Side-chain replacements in a nanobody against a DUF2442 protein

Target, the DUF2442 domain-containing protein from Selenomonas: MLSIKINKVIPMDDMKLLVFFENGSVKQFDVGALSKDCPEFEVLRDPAIFQCVEVEPGGYGIAWNDELDCSEGELWENSIDISSK

Starting nanobody, numbered sequentially along the chain: EVQLVESGGGLVQPGGSLTLSCAASGSISGVELLAWYRQAPGKKRELVAGILDDDQIFYMDSVKGRFTISRDNAKNSVYLQMNSLRAEDTAVYYCTATTRDLGLLRYIKYWGQGTLVTVSS

In silico complex, binder last:
Amino acid sequence: MLSIKINKVIPMDDMKLLVFFENGSVKQFDVGALSKDCPEFEVLRDPAIFQCVEVEPGGYGIAWNDELDCSEGELWENSIDISSK
Amino acid sequence: EVQLVESGGGLVQPGGSLTLSCAASGSISGVELLAWYRQAPGKKRELVAGILDDDQIFYMDSVKGRFTISRDNAKNSVYLQMNSLRAEDTAVYYCTATTRDLGLLRYIKYWGQGTLVTVSS
């Protein structure tokens, strides 16, 4: 399986993330939509928690805390492409 | 803390061009994203374009090909060149800076006061 490392993650409004991959791709991920199917993510409605997001060491995922994370594969497959030039 | 001051807004005809400027000051060394947002009357504010601290640039589809974001690091300024303007581009445009607060270990976004762009015949 192809693995694309995450360079940076920036939290946005409406429980969305901008995800910047090392290959230059930029994608938007909707955490709000994810939380509908995964109740453990409901805590991220609190901006103080949501804005704690960071890229995990090695770039193979993001995390908000020790209990909530998301893999680079999930972000790659389930995000909307944003035009990068 | 980051302070942002926009300028360059005004009235322009459809098809015209306008350049917005944003001067950043304060604790700017930690800024990871400089971006433009806009808010049309009665609508949610929306992201327009952004430039990362490593100079990676992105545009939302509604403005791609018409708008160009750039930065002058010597002046701590970011610019938005707007070409082929349309009525739907009428909005207050905001410069924003996203930084990670070292004490709280979370992202904080700073906003300018906004500059009005009106595209009208």
């Amino acid at each position: 399986m192809l693995s694309i490392k995450i360079n940076k993650v920036i939290p946005m409004d409406d429980m969305k993330l901008l995800v910047f991959f090392e290959n230059g791709s930029v994608k938007q991920f909707d955490v709000g939509a994810l939380s509908k199917d995964c109740p453990e993510f409901e805590v991220l409605r609190d901006p103080a928690i949501f804005q704690c997001v960071e890229v995990e060491p090695g770039g193979y995922g993001i995390a908000w805390n020790d209990e909530l994370d998301c893999s680079e594969g999930e972000l790659w497959e389930n995000s909307i492409d944003i035009s990068s030039k | 803390e980051v302070q942002l001051v926009e300028s360059g807004g005004g009235l322009v005809q459809p098809g015209g061009s306008l350049t917005l400027s944003c001067a950043a000051s304060g604790s700017i060394s930690g800024v990871e994203l400089l971006a433009w947002y806009r808010q049309a009357p009665g609508k949610k504010r929306e992201l327009v374009a952004g430039i990362l601290d490593d100079d990676q640039i992105f545009y939302m589809d509604s403005v791609k090909g018409r708008f160009t974001i750039s930065r002058d690091n010597a002046k701590n300024s970011v610019y938005l060149q707007m070409n082929s303007l349309r009525a739907e581009d009428t909005a207050v445009y905001y410069c924003t800076a996203t930084t990670r607060d070292l004490g709280l270990l979370r992202y904080i976004k700073y906003w300018g006061q906004g500059t009005l762009v009106t595209v009208s015949s």

Nothing was measured experimentally; all structures and binding effects were computational predictions.

(1) The D53L, T98L variant was predicted to bind the target far worse than the starting design, which remained the reference, meaning the best design so far and the basis for the next variant. In the binder's CDR2, Asp53 had formed a salt bridge with target Lys8, whereas leucine found no lasting partner. In CDR3, both Thr98 and Leu98 only grazed the target. The lost charge pair was a plausible cause, although neither replacement was tested alone.

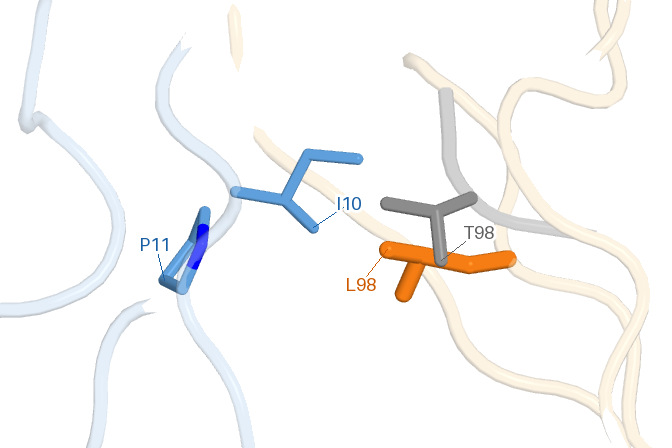
T98L beside target Ile10 and Pro11, with the old side chain in gray, the new one in orange and target residues in blue. Only one of the repeated predictions is pictured each time, with dashes for its possible hydrogen bonds; the description keeps to bonds found in a majority of the models.

(2) For Y107F, predicted binding was steady, and the reference was kept. Tyr107, in the binder's CDR3, had rested against target Pro11 and Val53, hydrogen-bonded to the Val9 backbone and paired its own backbone with that of Gln51. Phenylalanine preserved all of these except the Val9 bond, suggesting that the ring mattered more than the hydroxyl.

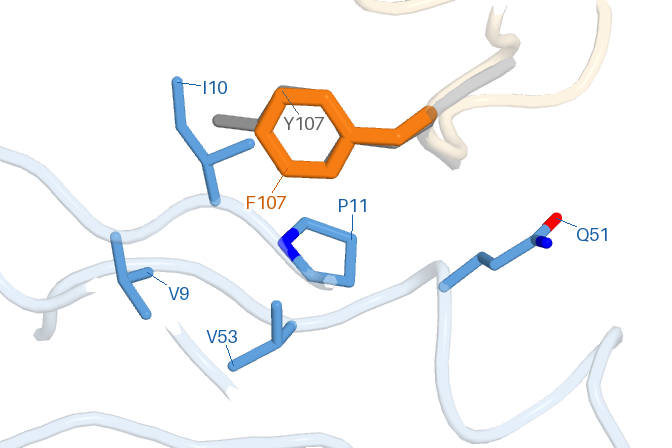
Y107F among target Val9, Pro11, Gln51 and Val53.

(3) The Y107N variant formed a looser predicted complex than the reference and was dropped. Asparagine still reached target Pro11 and hydrogen-bonded to Gln51, but lost both Val9 and Val53. A small polar amide apparently could not fill the space of an aromatic ring.

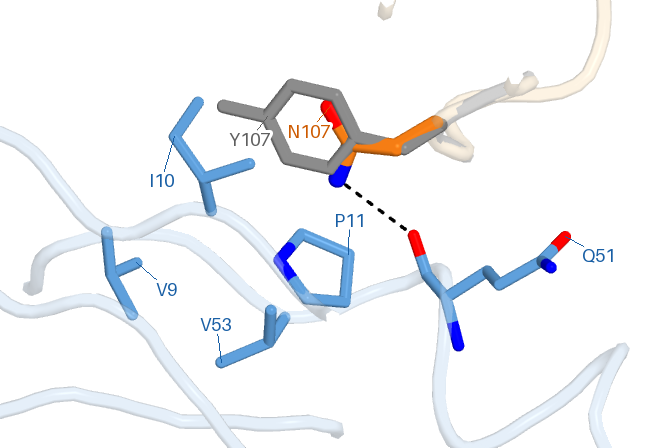
Y107N among target Val9, Pro11, Gln51 and Val53.

(4) The Y59W variant was predicted to bind better and became the reference. Tyr59, in the binder's CDR2, had shared a backbone hydrogen bond with target Ser83 and leaned on Lys85. Tryptophan kept that bond and spread across Ser83, Ser84 and Lys85, while binder Phe58 also reached Ser84. The larger indole probably helped by covering more of this C-terminal target strand.

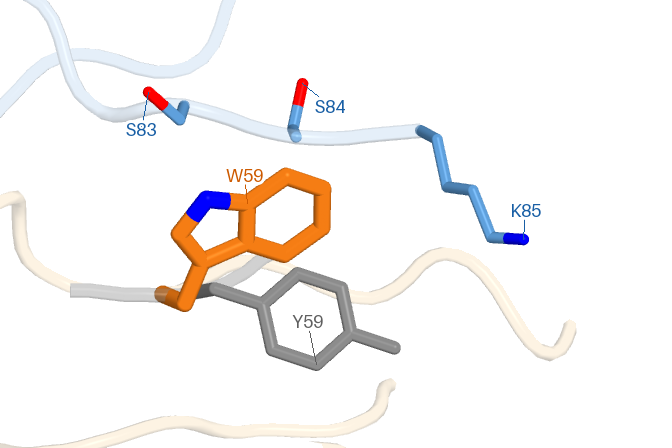
Y59W alongside target Ser83, Ser84 and Lys85.

(5) For L52M with I57Q, both in CDR2, computed binding was steady, and neither was retained. Binder Leu52 had touched target Phe20, and the flexible methionine added Lys8 and Ile10. Binder Gln57 preserved isoleucine's backbone hydrogen bond to target Lys85 but not its packing there. The gain and loss may have cancelled, or both may have mattered little.

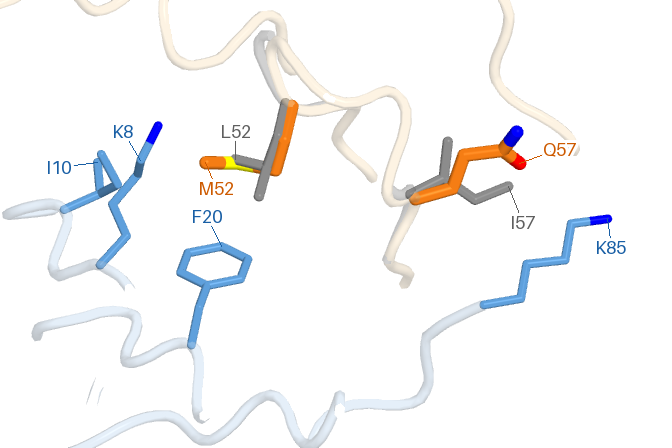
L52M and I57Q with target Lys8, Ile10, Phe20 and Lys85.

(6) The complex with the L52F, T98E, R106H, Y107N variant was predicted to be far less tight, so the reference stood. Beforehand, binder Leu52 had met target Phe20, and binder Arg106 had lain against the target's helical Ala48, Gln51 and Cys52. The variant could not be placed reliably, leaving no new contacts to interpret. Y107N, already unfavorable alone, probably contributed.

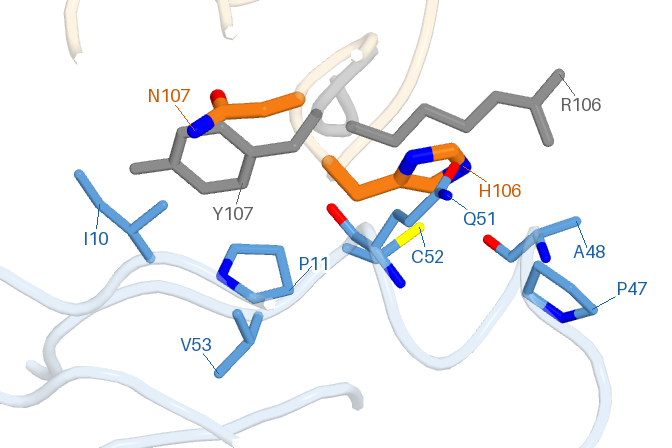
Y107N and R106H laid onto the earlier design's pose, near target Pro11, Ala48, Gln51 and Cys52.

(7) The I57T, W59Y, R100Y, K109Q variant was predicted to bind worse and was discarded. Binder Thr57 lost the backbone bond to target Lys85, and binder Tyr59 lacked tryptophan's packing along that strand. In CDR3, Tyr100 exchanged a salt bridge with target Glu54 for a hydrogen bond, while neutral Gln109 gave up the bridge to target Asp13. Reversing Y59W likely explained part of the decline.

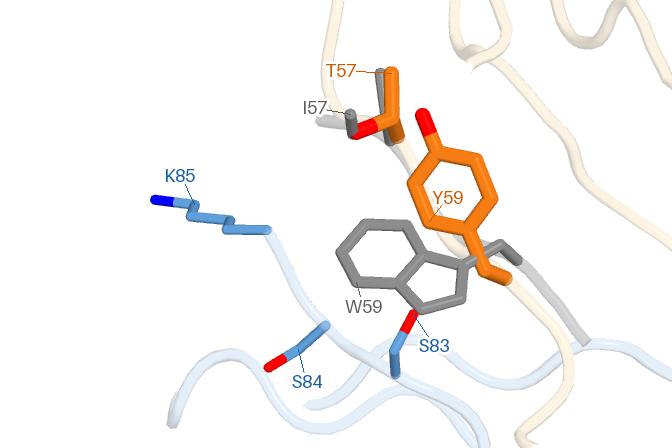
W59Y and I57T alongside target Ser83, Ser84 and Lys85.

(8) For F58L with R106N, modelled binding was lower, and the reference was unchanged. Phe58 in CDR2 had sat against the target's hydrophobic Leu18, Phe20 and Ile82; leucine lost Leu18 and Ile82, though it reached Val26. On the target helix, binder Asn106 kept Cys52 but not Ala48 or Gln51. Either smaller side chain could have left the interface less well filled.

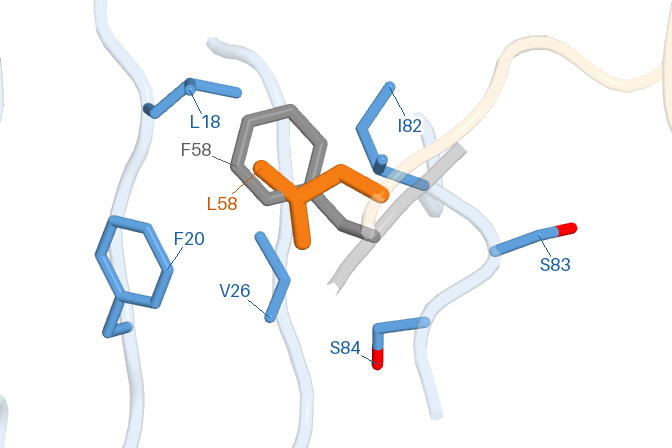
F58L among target Leu18, Phe20, Val26, Ile82 and Ser84.

(9) The Y107L variant was predicted to hold the target less tightly than the reference and was set aside. Leucine retained only the contact with target Pro11, losing Val53 and the hydrogen bonds to Val9 and Gln51. Since phenylalanine had been tolerated, this site seemed to need a broad, flat ring as well as hydrophobicity.

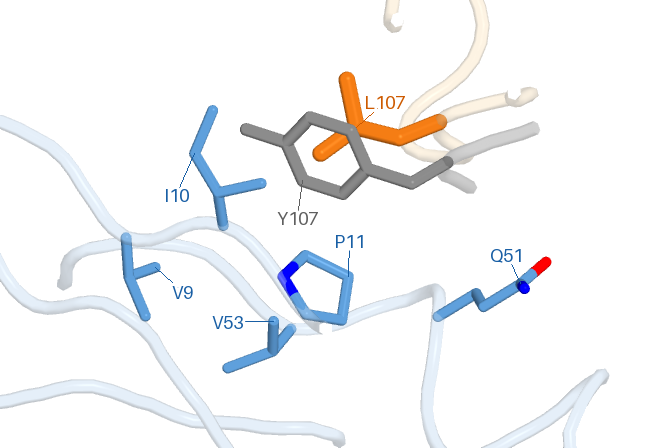
Y107L among target Val9, Pro11, Gln51 and Val53.

(10) The E32W, I57Q, W59Q, R100K variant was computed to bind far worse and was rejected. In CDR1, Trp32 settled against target Lys8, which glutamate had only brushed in the reference, and binder Lys100 maintained the salt bridge to target Glu54. However, both glutamines lost packing along the target's C-terminal strand, and hydrogen bonds to the backbones of target Lys85, Val53 and Gln51 disappeared. These losses presumably outweighed the new contact.

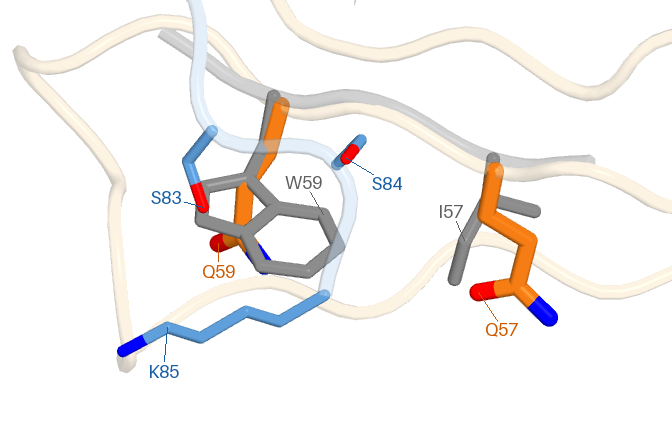
W59Q and I57Q alongside target Ser83, Ser84 and Lys85.

(11) For E32Q, L52M, D53K and Y107R together, predicted binding was far lower, and none was kept. No dependable binding geometry emerged, so only the old contacts offered clues. D53K put a positive charge where aspartate had paired with target Lys8, and Y107R put another where a ring had covered target Pro11 and Val53. Either mismatch might have hurt.

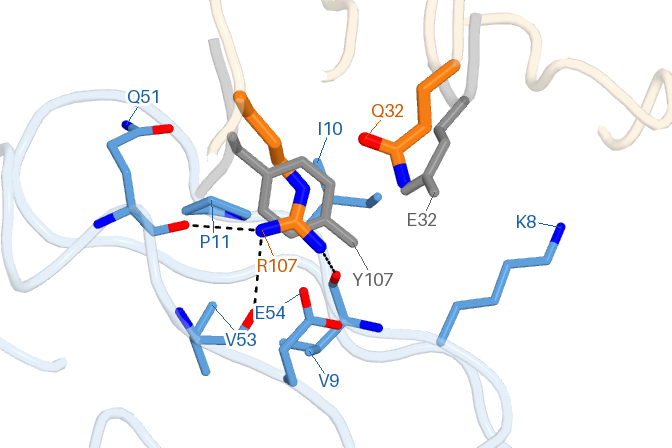
Y107R and E32Q with target Lys8, Ile10, Pro11, Gln51 and Val53.

(12) The L52F, W59L, L105V, Y107F variant gave a much weaker predicted complex than the reference, which stayed. Binder Phe52 extended beyond target Phe20 to Lys8, Leu18 and Val26, but binder Phe58 lost Phe20, perhaps through crowding. Binder Leu59 kept only the backbone bond to target Ser83. In CDR3, position 105 remained peripheral and Phe107 lost target Val9 and Val53. Because Y107F alone had been neutral, the CDR2 replacements were the likelier causes.

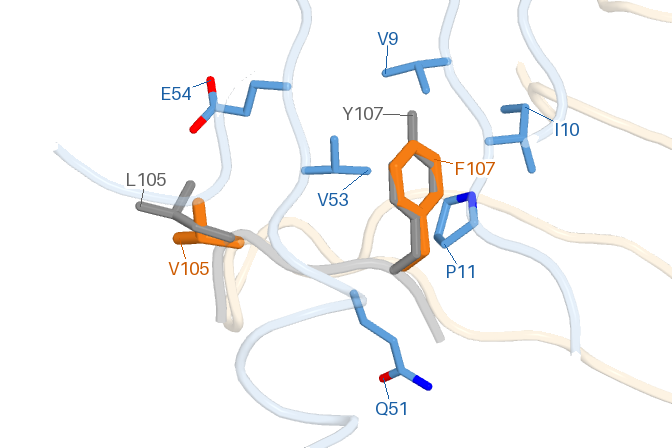
Y107F and L105V with target Ile10, Pro11, Gln51, Val53 and Glu54.

(13) The W59Y, Y107M variant was expected to bind worse and was not adopted. Binder Tyr59 only skimmed the target's C-terminal strand, and the backbone bonds to target Ser83 and Lys85 were lost. Binder Met107 held target Pro11 and Gln51 but not Val9 or Val53. Shrinking one ring and removing another may both have been costly.

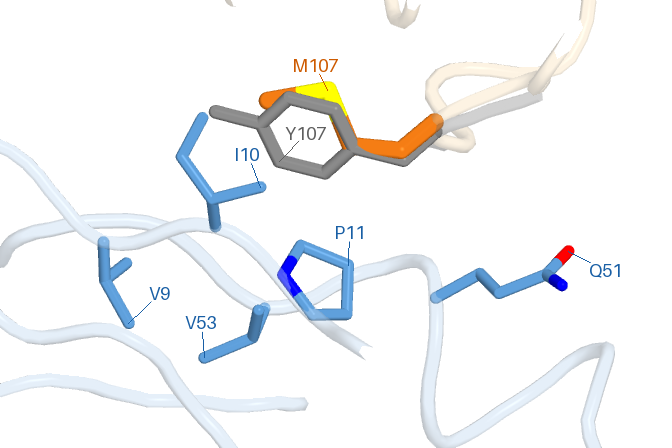
Y107M among target Val9, Pro11, Gln51 and Val53.

(14) For L33H, F58I, L105S and Y107V, computed binding was far lower, leaving the reference in place. Leu33 in CDR1 had made hydrophobic contact with target Ile10 and Met12. The variant's position on the target was too uncertain for its contacts to explain the result. A more polar residue at binder position 33 and the missing rings at 58 and 107 were all plausible contributors.

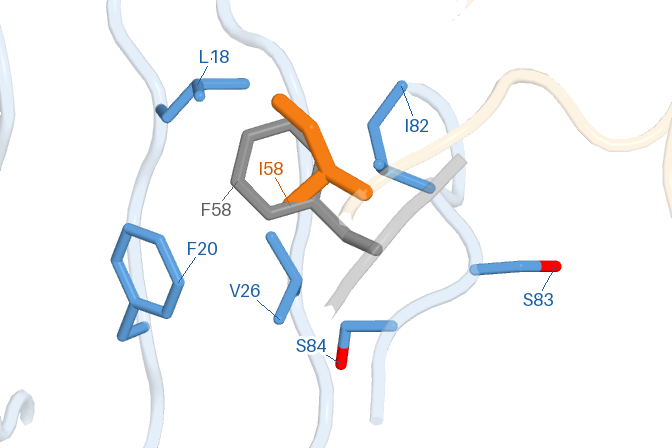
F58I among target Leu18, Phe20, Val26 and Ile82.

(15) The R100Y, Y107W variant formed a tighter predicted complex and became the reference, with Y59W still in place. Binder Tyr100 lay against target Glu54 and hydrogen-bonded to it, replacing arginine's salt bridge. Binder Trp107 lost the bond to target Val9 but kept Pro11 and Gln51, added Ile10, and hydrogen-bonded to the Val53 backbone that the arginine had released. An indole offers both a wide face and a hydrogen-bond donor, which probably suited this site, but the two replacements' effects were not separated.

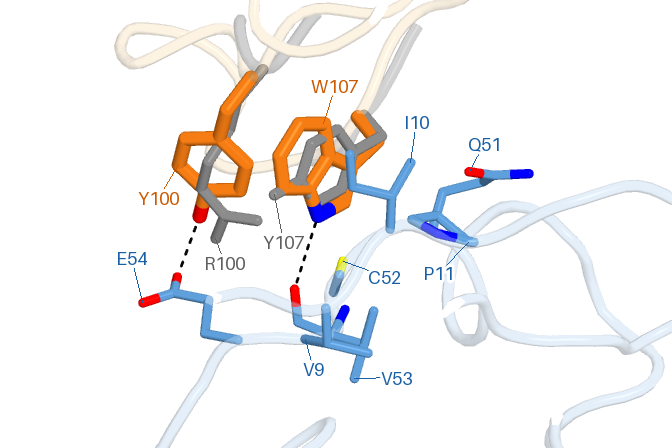
Y107W and R100Y with target Ile10, Pro11, Gln51, Val53 and Glu54.

(16) The L105R variant was predicted to bind about as well as the reference and was not carried forward. Leu105 in CDR3 had made only glancing contact with target Cys52, whereas arginine formed a salt bridge with target Glu54. The cost of desolvating and ordering a long charged side chain may have offset that attraction.

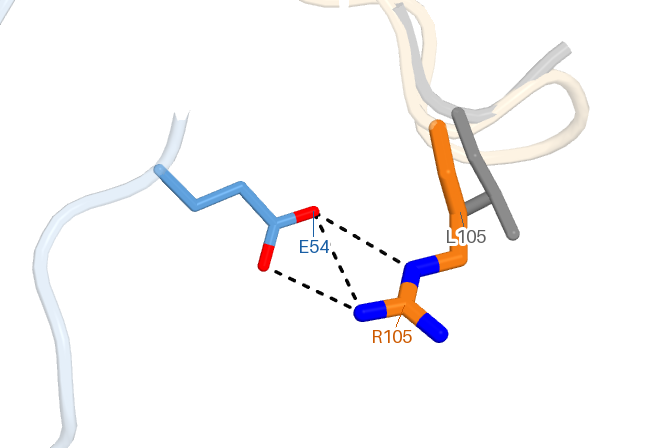
L105R beside target Glu54.

(17) For I57T, T98S, I108L and K109M, predicted binding was higher, and all four entered the reference. Binder Met109 traded the salt bridge with target Asp13 for hydrophobic contact with target Met12, while Tyr37 and Trp111 of the binder's framework newly engaged Asp13. Binder Thr57 kept the backbone bond to target Lys85 without the packing, binder Ser98 had less contact with target Ile10, and position 108 stayed off the interface. The rearrangement around Met12 and Asp13 offered the simplest explanation, though no replacement was isolated.

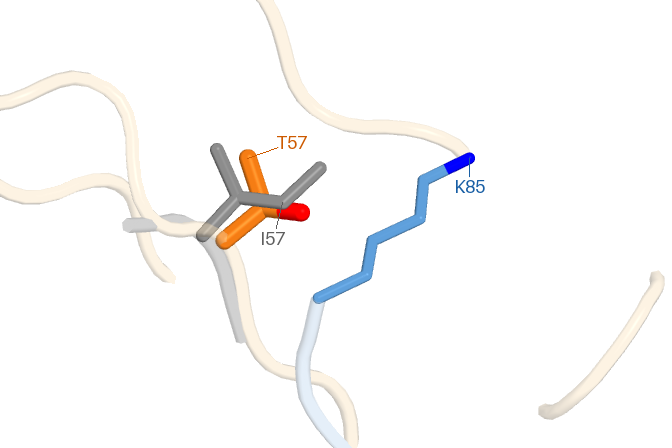
I57T beside target Lys85.

Variant 17 was the best design overall, carrying I57T, Y59W, T98S, R100Y, Y107W, I108L and K109M. It was predicted to bind far better than the starting nanobody, with a confidently modelled interface.

Final nanobody: EVQLVESGGGLVQPGGSLTLSCAASGSISGVELLAWYRQAPGKKRELVAGILDDDQTFWMDSVKGRFTISRDNAKNSVYLQMNSLRAEDTAVYYCTASTYDLGLLRWLMYWGQGTLVTVSS

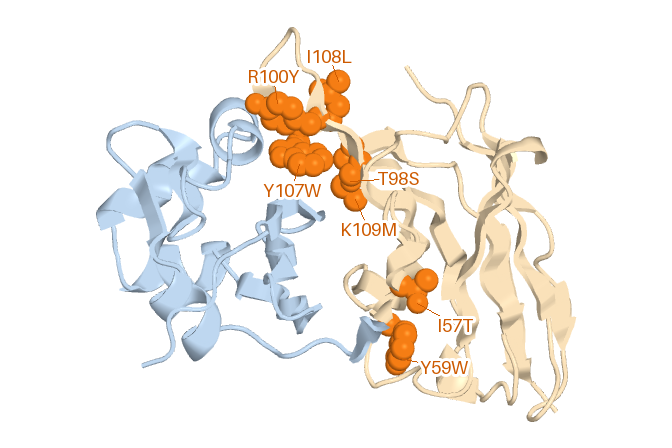
The whole final complex, with the target in pale blue, the binder in pale orange and side chains that differ from the start as orange spheres.

The predictions favored a binder that brought aromatic side chains to three parts of this target. Tryptophan at binder position 59 covered the target strand from Ser83 to Lys85, supported by backbone hydrogen bonds from positions 57 and 59. Position 107 needed a ring near target Pro11 and Val53, where tyrosine and phenylalanine were comparable and tryptophan did best in company with binder Tyr100, which faced target Glu54. Phenylalanine at 58 suited the target's Leu18, Phe20 and Ile82, although that inference rested on combined replacements.

Around these rings, the favored design kept an acidic residue at 53 opposite target Lys8 and hydrophobic residues at 33 and 109 against target Met12. An added salt bridge from position 105 brought no predicted benefit. The predictions argued most directly against non-aromatic residues at 107 and smaller side chains at 59, and more tentatively against removing the ring at 58 or the negative charge at 53.